The target is a protein annotated as an RNA signal recognition particle, and the chain used here may be just one domain of it.

Target sequence: MDYVDLFALPLPKKNLAKYRRTAQIFARVIKEFGAVEYREFVGDDLHPKGMTPFTKNIKLKKGEVLVCAYIVYPSRAGRDRGNKKMMADPRMKKMMEEMSKKPLFDVKRMLYGGFKTIVRM

Its site is mostly helical, a methionine-rich surface bordered by aromatic and charged side chains. A 69-residue minibinder meets it mainly through its second and third helices and serves as our first working design.

Starting binder sequence: MSKLRKALLELLEDVRENGQEFDSSIAVQVFFIIAQYGLDDKKINKIYEGRPEISTEEFLQKLYDLLKE

Structure prediction before any mutation:
Amino acid sequence: MDYVDLFALPLPKKNLAKYRRTAQIFARVIKEFGAVEYREFVGDDLHPKGMTPFTKNIKLKKGEVLVCAYIVYPSRAGRDRGNKKMMADPRMKKMMEEMSKKPLFDVKRMLYGGFKTIVRM
Amino acid sequence: MSKLRKALLELLEDVRENGQEFDSSIAVQVFFIIAQYGLDDKKINKIYEGRPEISTEEFLQKLYDLLKE
Repeated sequence: MDYVDLFALPLPKKNLAKYRRTAQIFARVIKEFGAVEYREFVGDDLHPKGMTPFTKNIKLKKGEVLVCAYIVYPSRAGRDRGNKKMMADPRMKKMMEEMSKKPLFDVKRMLYGGFKTIVRM
Repeated sequence: MSKLRKALLELLEDVRENGQEFDSSIAVQVFFIIAQYGLDDKKINKIYEGRPEISTEEFLQKLYDLLKE
């Protein structure tokens, strides 16, 4: 049963190019450690009538976009092993250090969680 | 208490209050908190650098015990 990590975060538009480049490195790392799918999305149509919008929980500042992402692993155990290996990888340590000096986005405003797959087509 | 320590303690106390396990998702959140505030704490850095040699649960427990001192 596939296991999915979901992320949502506010991203200053000015940081989009650097964010994309960082995500490409992250993609290589997690692929090496067992991720079977990974995608990043920029929000486009976020104001549904009669429904709670994504932007209720992540209020965007002027000049920000909403980014959502997911990582798919073959199992919960595979995701947990992958996470441990990823966090020990020098490329991840470098990203962490760069983020602390020049943040691409505010991590405290990010949503993150793990999900069990109940339908796959 | 530093911003780093406050944020980490808040996370780990919340995990314990909600009956959650100290698992890889919590370790990822620790990573994100360190990415937010930087790792300018000698005792935390020592535990963090040793994390590959122990289980994720052991790592988080050591971190929690340090933060509760």

All structures and binding outcomes here are computed estimates that experiments would have to confirm.

What happens if we change binder Ser24 to Glu and Phe32 to Val? The serine hydrogen-bonds to target Arg79, Asp80 and Asn83, while the phenylalanine rests against target Phe7, Val107 and Met110. The variant is a far poorer predicted binder. Glu24 merely leans on Asp80, and Val32 reaches only Val107. Placing one acid beside another while shrinking a hydrophobic contact probably costs at both spots.

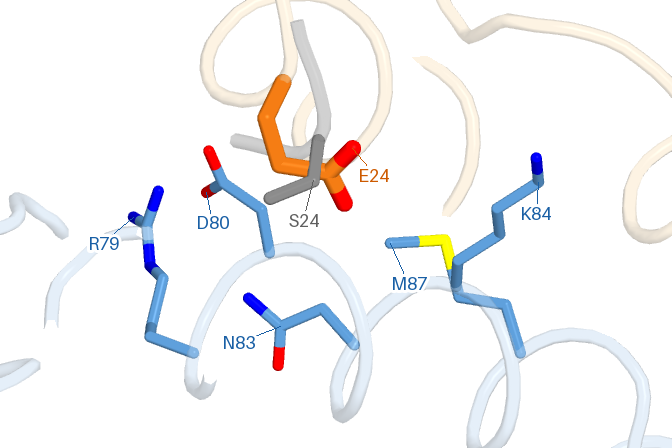
Binder Ser24 to Glu, with the old side chain gray, the new one orange, and target residues including Arg79, Asp80 and Asn83 blue. Each close-up shows one of several predicted models, with close polar atoms joined by dashes; the text goes by what most predictions agree on, which may be fewer bonds.

How about binder Ser25 to Trp, Ala27 to Phe and Phe32 to Ile? Ser25 touches target Tyr112, Ala27 touches target Met87, and Phe32 covers the patch around target Val107. This variant underperforms badly in silico. It cannot be placed reliably on the target, so crowding by the new rings is only a guess.

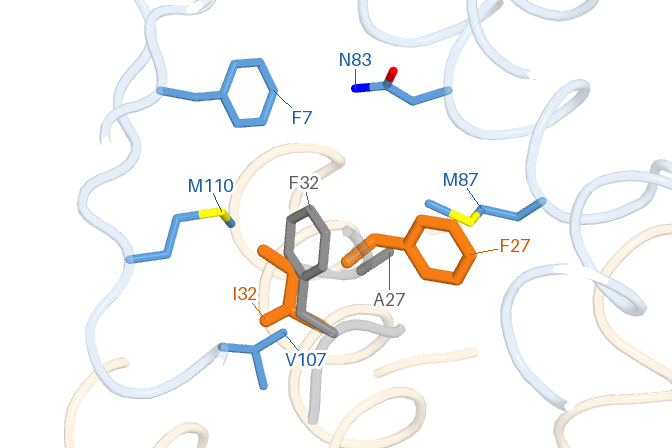
Binder Phe32 to Ile and Ala27 to Phe, with target Phe7, Met87, Val107 and Met110.

What of binder Phe32 to Arg, Gln36 to His and Arg51 to Phe? Near the hydrophobic contacts of Phe32, Gln36 hydrogen-bonds to target Asp106 and the Val107 backbone; Arg51 bonds to the backbone of target Met87. We get a much poorer predicted binder with no dependable bound arrangement. A charge pushed into a greasy patch is one plausible cause.

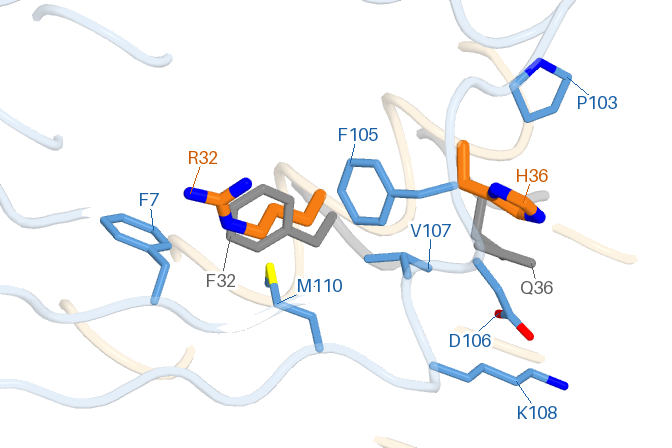
Binder Gln36 to His and Phe32 to Arg, with target Phe7, Asp106, Val107 and Met110.

Suppose we combine binder Phe32 to Ile, Gln36 to Met and Tyr37 to Ser? Phe32 and Gln36 flank target Val107, and Tyr37 hydrogen-bonds to target Lys108. In silico, the combination underperforms severely, and its placement is uncertain. Methionine cannot reproduce an amide's hydrogen bonds, and serine may be too short to reach the lysine.

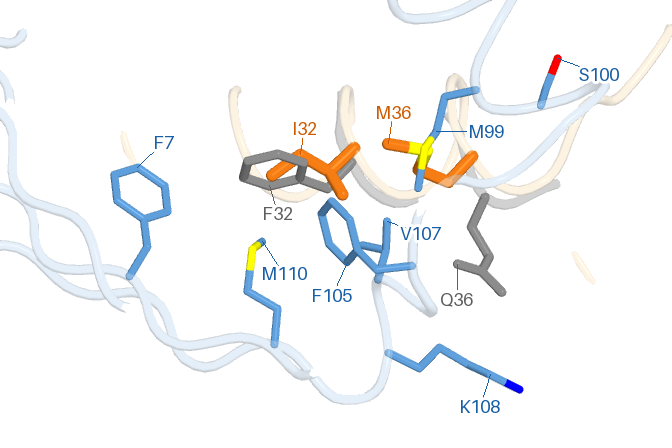
Binder Gln36 to Met and Phe32 to Ile, laid onto the working design's pose, with target Phe7, Val107 and Met110.

And binder Gln36 to Lys with Tyr37 to Gln, replacing the partners of target Asp106 and Lys108? This is a far poorer predicted binder, with no trustworthy pose to inspect. Lysine could in principle pair with Asp106, but it may also be repelled by Lys108.

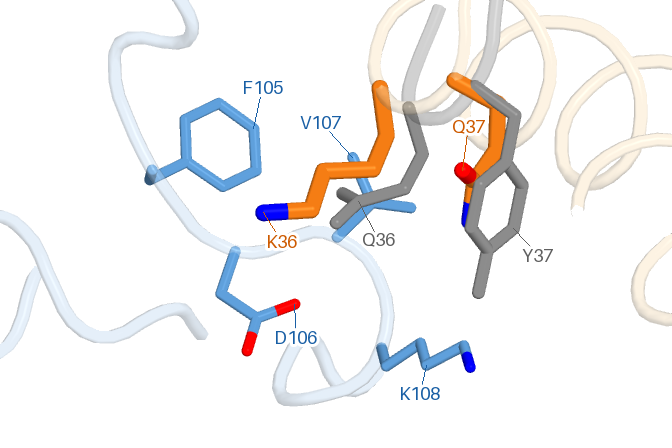
Binder Gln36 to Lys and Tyr37 to Gln, with target Asp106, Val107 and Lys108.

What do you expect from binder Gly38 to Thr and Thr56 to Asp? The originals only graze target Ser100 and Lys84, respectively. The variant underperforms in silico by a wide margin and finds no settled position. Such faint contacts do not explain this, though the loop may need a backbone shape that glycine adopts easily.

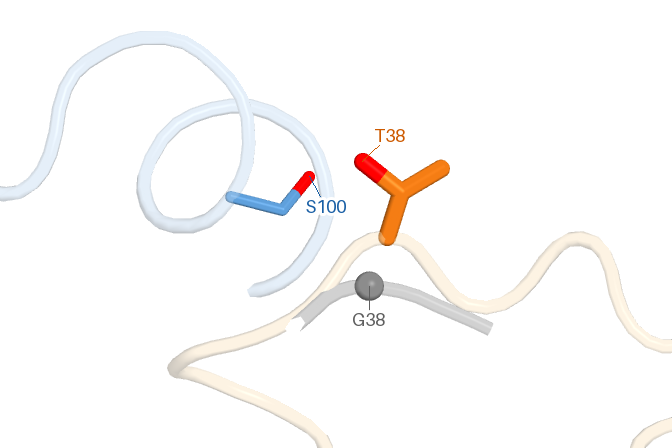
Binder Gly38 to Thr, beside target Ser100.

Where do binder Ser24 to Asn, Ala27 to Thr and Tyr48 to Phe take us? Ser24 bonds to the polar cluster around target Asn83, Ala27 meets target Met87, and Tyr48 meets target Met96. The result is a much poorer predicted binder whose docking is unresolved. Perhaps the start of the second helix has little room for larger residues.

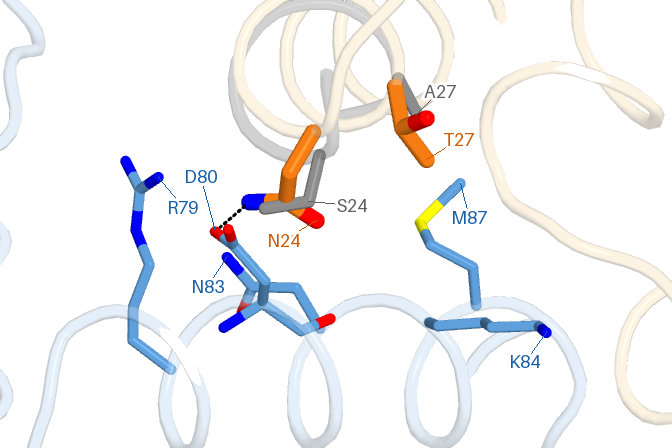
Binder Ser24 to Asn and Ala27 to Thr, with target Arg79, Asp80, Asn83 and Met87.

How does binder Ser25 to Tyr fare alongside Phe32 to Ile? The serine lies against target Tyr112, and the phenylalanine spans target Phe7, Val107 and Met110. The pair underperforms in silico. Tyr25 still meets Tyr112, but Ile32 misses Phe7, and hydrogen bonds to target Asn83, Asp106 and Lys108 disappear. A shift in how the helix sits could account for such scattered losses.

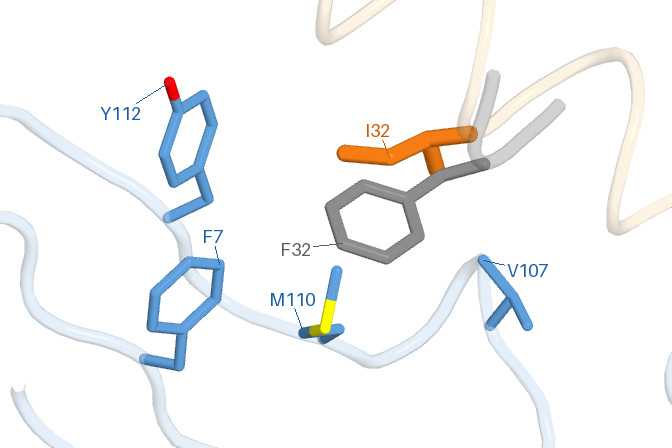
Binder Phe32 to Ile, with target Phe7, Val107, Met110 and Tyr112.

What follows from binder Gln29 to Val and Phe31 to His? Gln29 touches target Tyr112, while Phe31 nestles among target Met87, Met92 and Met96. The variant is a far poorer predicted binder, without a reliable bound structure. Histidine is smaller and more polar than phenylalanine, so it probably suits a methionine-lined hollow less well.

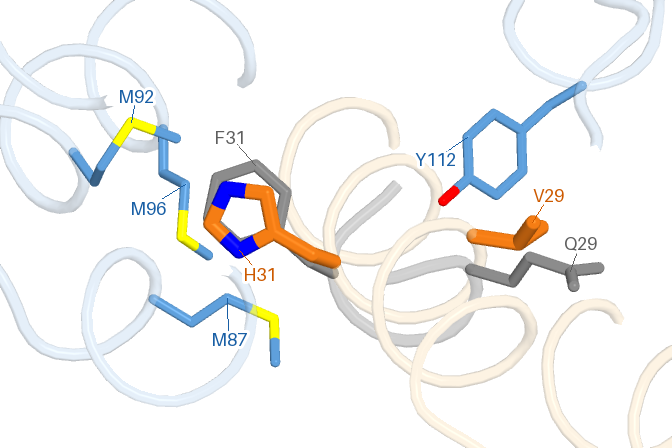
Binder Phe31 to His and Gln29 to Val, with target Met87, Met92, Met96 and Tyr112.

What if we make binder Val28 to Phe, Phe31 to Leu and Arg51 to Ala? All the originals contact target Met87, and Val28 also touches target Asn83 and Tyr112. This gives a poorer predicted binder. Phe28 reaches target Phe7, Met86 and Tyr112, but Leu31 loses target Met92 and Ala51 gives up arginine's hydrogen bond. The new packing apparently does not make up the difference.

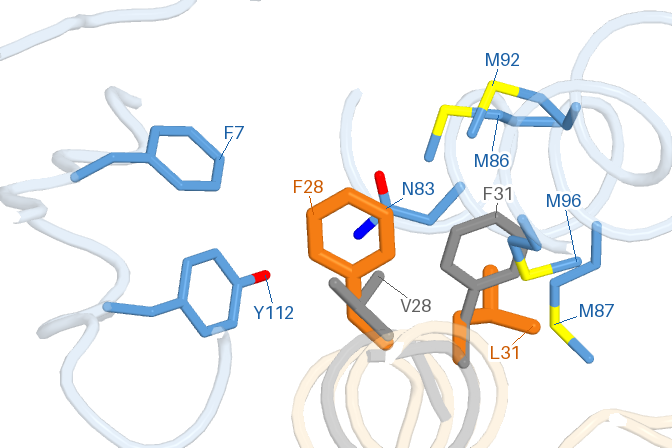
Binder Val28 to Phe and Phe31 to Leu, with target Phe7, Met86, Met87, Met92 and Tyr112.

How would you judge binder Tyr48 to Phe, Arg51 to Gln and Pro52 to Ile? These third-helix residues contact target Met96, the Met87 backbone and Ala88, respectively. The variant outperforms the starting binder in silico and becomes the working design. Gln51 hydrogen-bonds to the backbone and side chain of target Lys84, Ile52 lies across target Lys84, Lys85 and Ala88, and Phe48 makes only glancing contact. Binder Ser25 also gains a bond to target Arg79. A closer fit around Lys84 seems the likely benefit, although no replacement is tested alone.

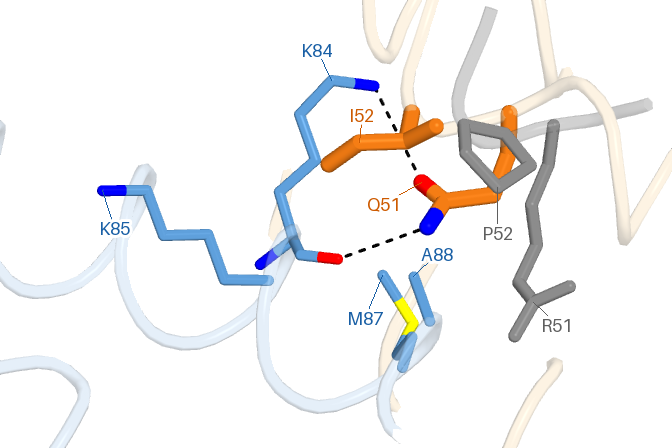
Binder Arg51 to Gln and Pro52 to Ile, with target Lys84, Lys85, Met87 and Ala88.

From here, what do binder Ala35 to Met, Gln51 to Tyr and Ile52 to Pro do? Ala35 touches target Met96 and shares a backbone hydrogen bond with target Ser100; the others hold target Lys84. They yield a poorer predicted binder. Met35 adds target Met99 and Val107, but Tyr51 loses the bonds to Lys84 and Pro52 retains only target Ala88. The losses probably outweigh the added packing.

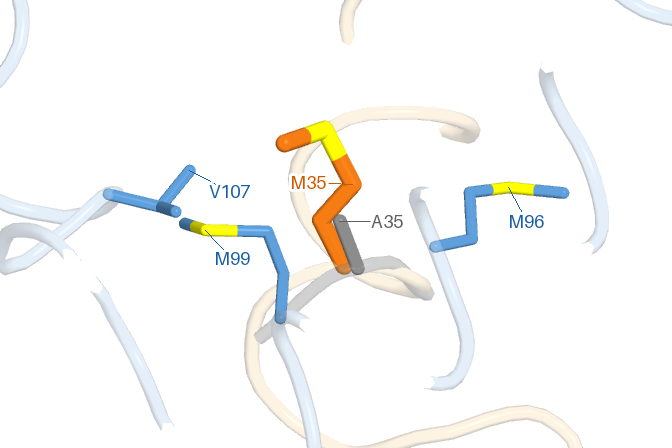
Binder Ala35 to Met, with target Met96, Met99 and Val107.

What about binder Asp23 to Lys, Phe31 to Thr and Thr56 to Glu? Asp23 forms a salt bridge with target Arg76, Phe31 fills the methionine hollow, and Thr56 brushes target Lys84. The variant underperforms heavily in silico. Although Glu56 settles against Lys84, the salt bridge is gone and Thr31 touches only target Met96. A lost charge pair and an underfilled hollow may both contribute.

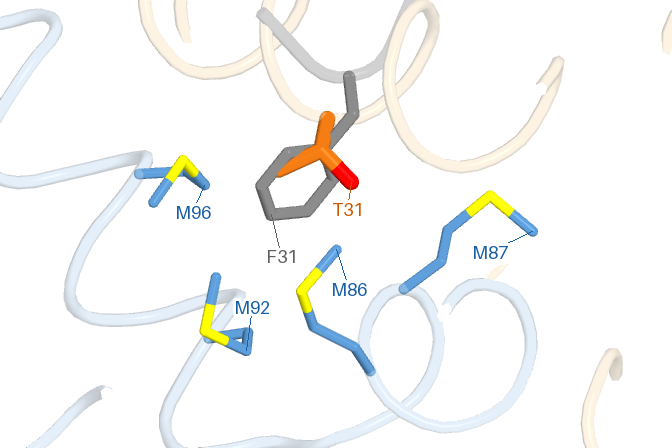
Binder Phe31 to Thr, with target Met86, Met87, Met92 and Met96.

Suppose we try binder Phe32 to Met, Ile34 to Met and Ala35 to Met? Phe32 now contacts target Phe7, Val107, Met110 and Tyr112, and the others touch target Met96. This is a better predicted binder, and all three replacements join the working design. Met32 and Met34 keep their predecessors' partners, Met35 extends to target Met99, and binder Leu39 comes against Met96. Long, flexible side chains plausibly mould to this surface, but the credit belongs to the set.

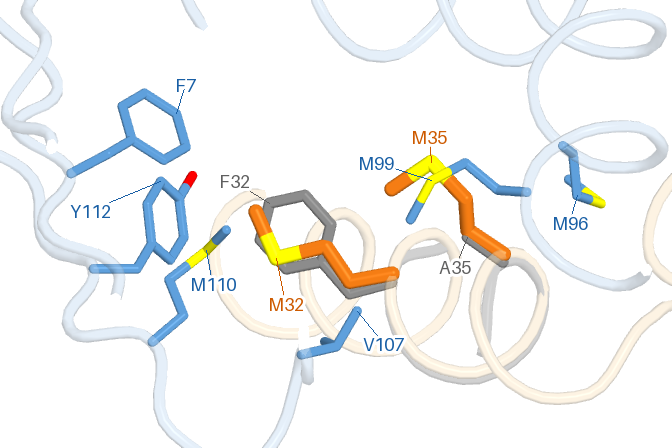
Binder Phe32 to Met and Ala35 to Met, with target Phe7, Met96, Met99, Val107 and Met110.

What comes of binder Asp40 to Lys and Lys42 to Glu, where neither original has lasting contact with the target? The variant outperforms the working design in silico and takes its place. The new residues also stay off the target, yet binder Leu39 gains target Lys93 and Glu97, and binder Phe31 gains target Met86. The effect is presumably indirect, perhaps through loop shape or longer-range electrostatics.

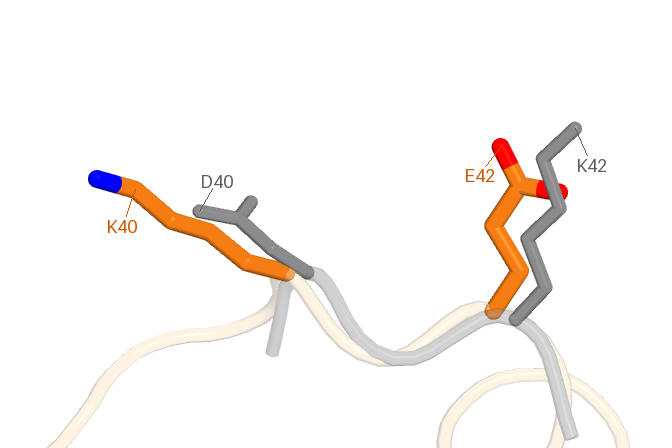
Binder Asp40 to Lys and Lys42 to Glu, with no target residue near enough to draw.

How do binder Val28 to Leu, Met32 to Tyr and Phe48 to His compare? Val28 meets target Asn83 and Tyr112, Met32 covers the patch that includes target Phe7, and Phe48 now rests on target Met87. Together they make a poorer predicted binder. Leu28 loses Asn83, Tyr32 loses Phe7, and His48 only skims the surface. Hydrogen bonds to target Arg79, Asn83 and Asp106 also vanish, suggesting that extra bulk unseats the second helix.

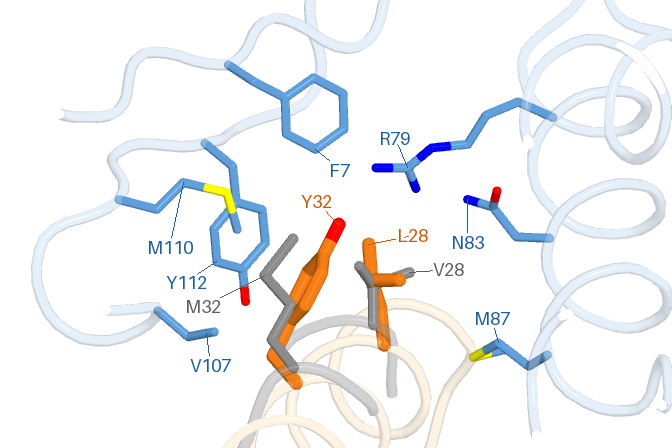
Binder Met32 to Tyr and Val28 to Leu, with target Phe7, Asn83, Val107 and Tyr112.

What would you say to binder Met35 to Tyr, Gln36 to His and Gln51 to Trp? Met35 lies on target Met96 and Met99, Gln36 bonds to target Asp106 and Val107, and Gln51 bonds to target Lys84. In silico, the variant underperforms greatly. Every new ring finds something to lean on, but the glutamines' hydrogen bonds are lost, and packing seems a weak substitute for them.

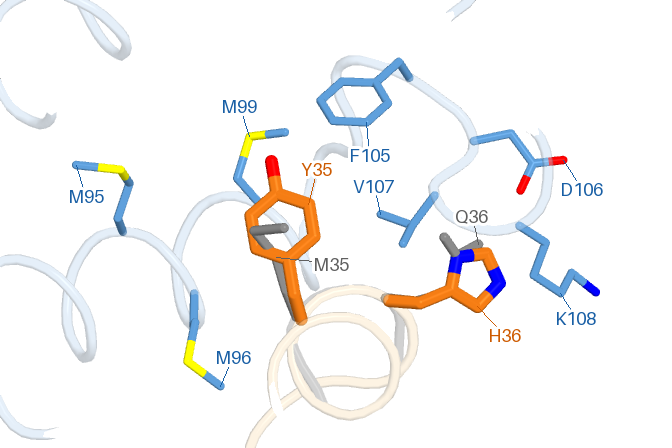
Binder Met35 to Tyr and Gln36 to His, with target Met96, Met99, Asp106 and Val107.

And binder Gln36 to Tyr with Tyr37 to Gln, where the originals hydrogen-bond along target Asp106, Val107 and Lys108? This swap is a poorer predicted binder. Tyr36 lies against target Pro103, Asp106 and Val107 without hydrogen-bonding, and Gln37 scarcely reaches Lys108. The bonds probably depend on each polar group having the proper reach and direction.

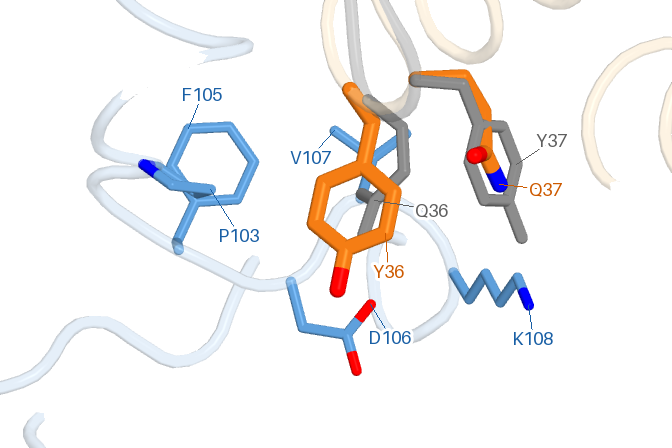
Binder Gln36 to Tyr and Tyr37 to Gln, with target Pro103, Asp106, Val107 and Lys108.

What happens with binder Met35 to Phe and Gly38 to Thr? The methionine contacts target Met96 and Met99, and the glycine just brushes target Ser100. The variant is a far poorer predicted binder. Phe35 adds target Met92 and Met95 and Thr38 remains marginal, while hydrogen bonds from binder Ser24 to target Asn83 and from the binder Gln51 backbone to target Lys84 break. The ring may wedge the binder aside, or threonine may strain the loop.

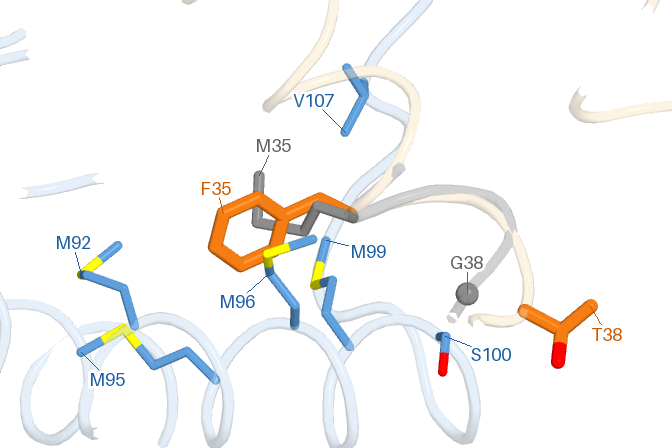
Binder Met35 to Phe and Gly38 to Thr, with target Met92, Met95, Met96, Met99 and Ser100.

The best design overall therefore carries Phe32 to Met, Ile34 to Met, Ala35 to Met, Asp40 to Lys, Lys42 to Glu, Tyr48 to Phe, Arg51 to Gln and Pro52 to Ile. It is a far better predicted binder than the starting design, with a confidently modelled interface.

Final binder sequence: MSKLRKALLELLEDVRENGQEFDSSIAVQVFMIMMQYGLKDEKINKIFEGQIEISTEEFLQKLYDLLKE

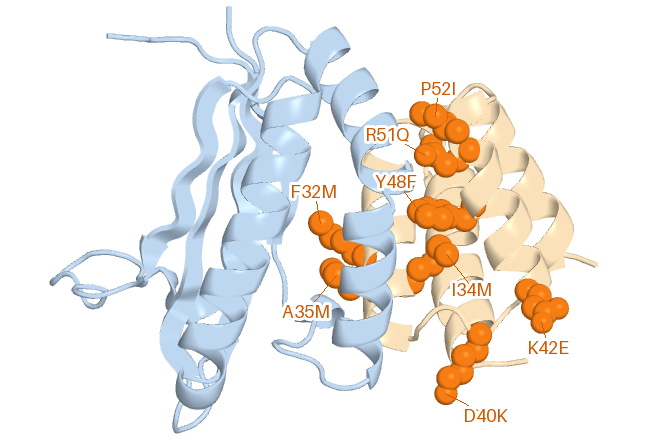
The whole final complex, with the target pale blue, the binder pale orange, and side chains that differ from the start as orange spheres.

So what does this target want? Bearing in mind that the replacements always come in groups, the predictions favor a hydrophobic centre on the binder's second helix. That means Phe31 among target Met86, Met87, Met92 and Met96, compact residues at binder positions 27 and 28, and flexible methionines at 32, 34 and 35, with Met32 reaching target Phe7.

Around that centre, they favor well-placed polar groups: binder Ser24 and Ser25 for target Asn83 and Arg79, binder Gln36 and Tyr37 for target Asp106 through Lys108, and binder Glu49 for target Lys93. Binder Gln51 and the aliphatic Ile52 hold the region around target Lys84, while binder Lys40 and Glu42 appear to help from a distance.

They disfavor variants with small or polar residues at binder position 31, beta-branched or charged ones at 32, rings at 35, 36 or 51, or threonine in place of Gly38. Above all, they argue against added bulk that comes at the expense of the hydrogen bonds around the rim.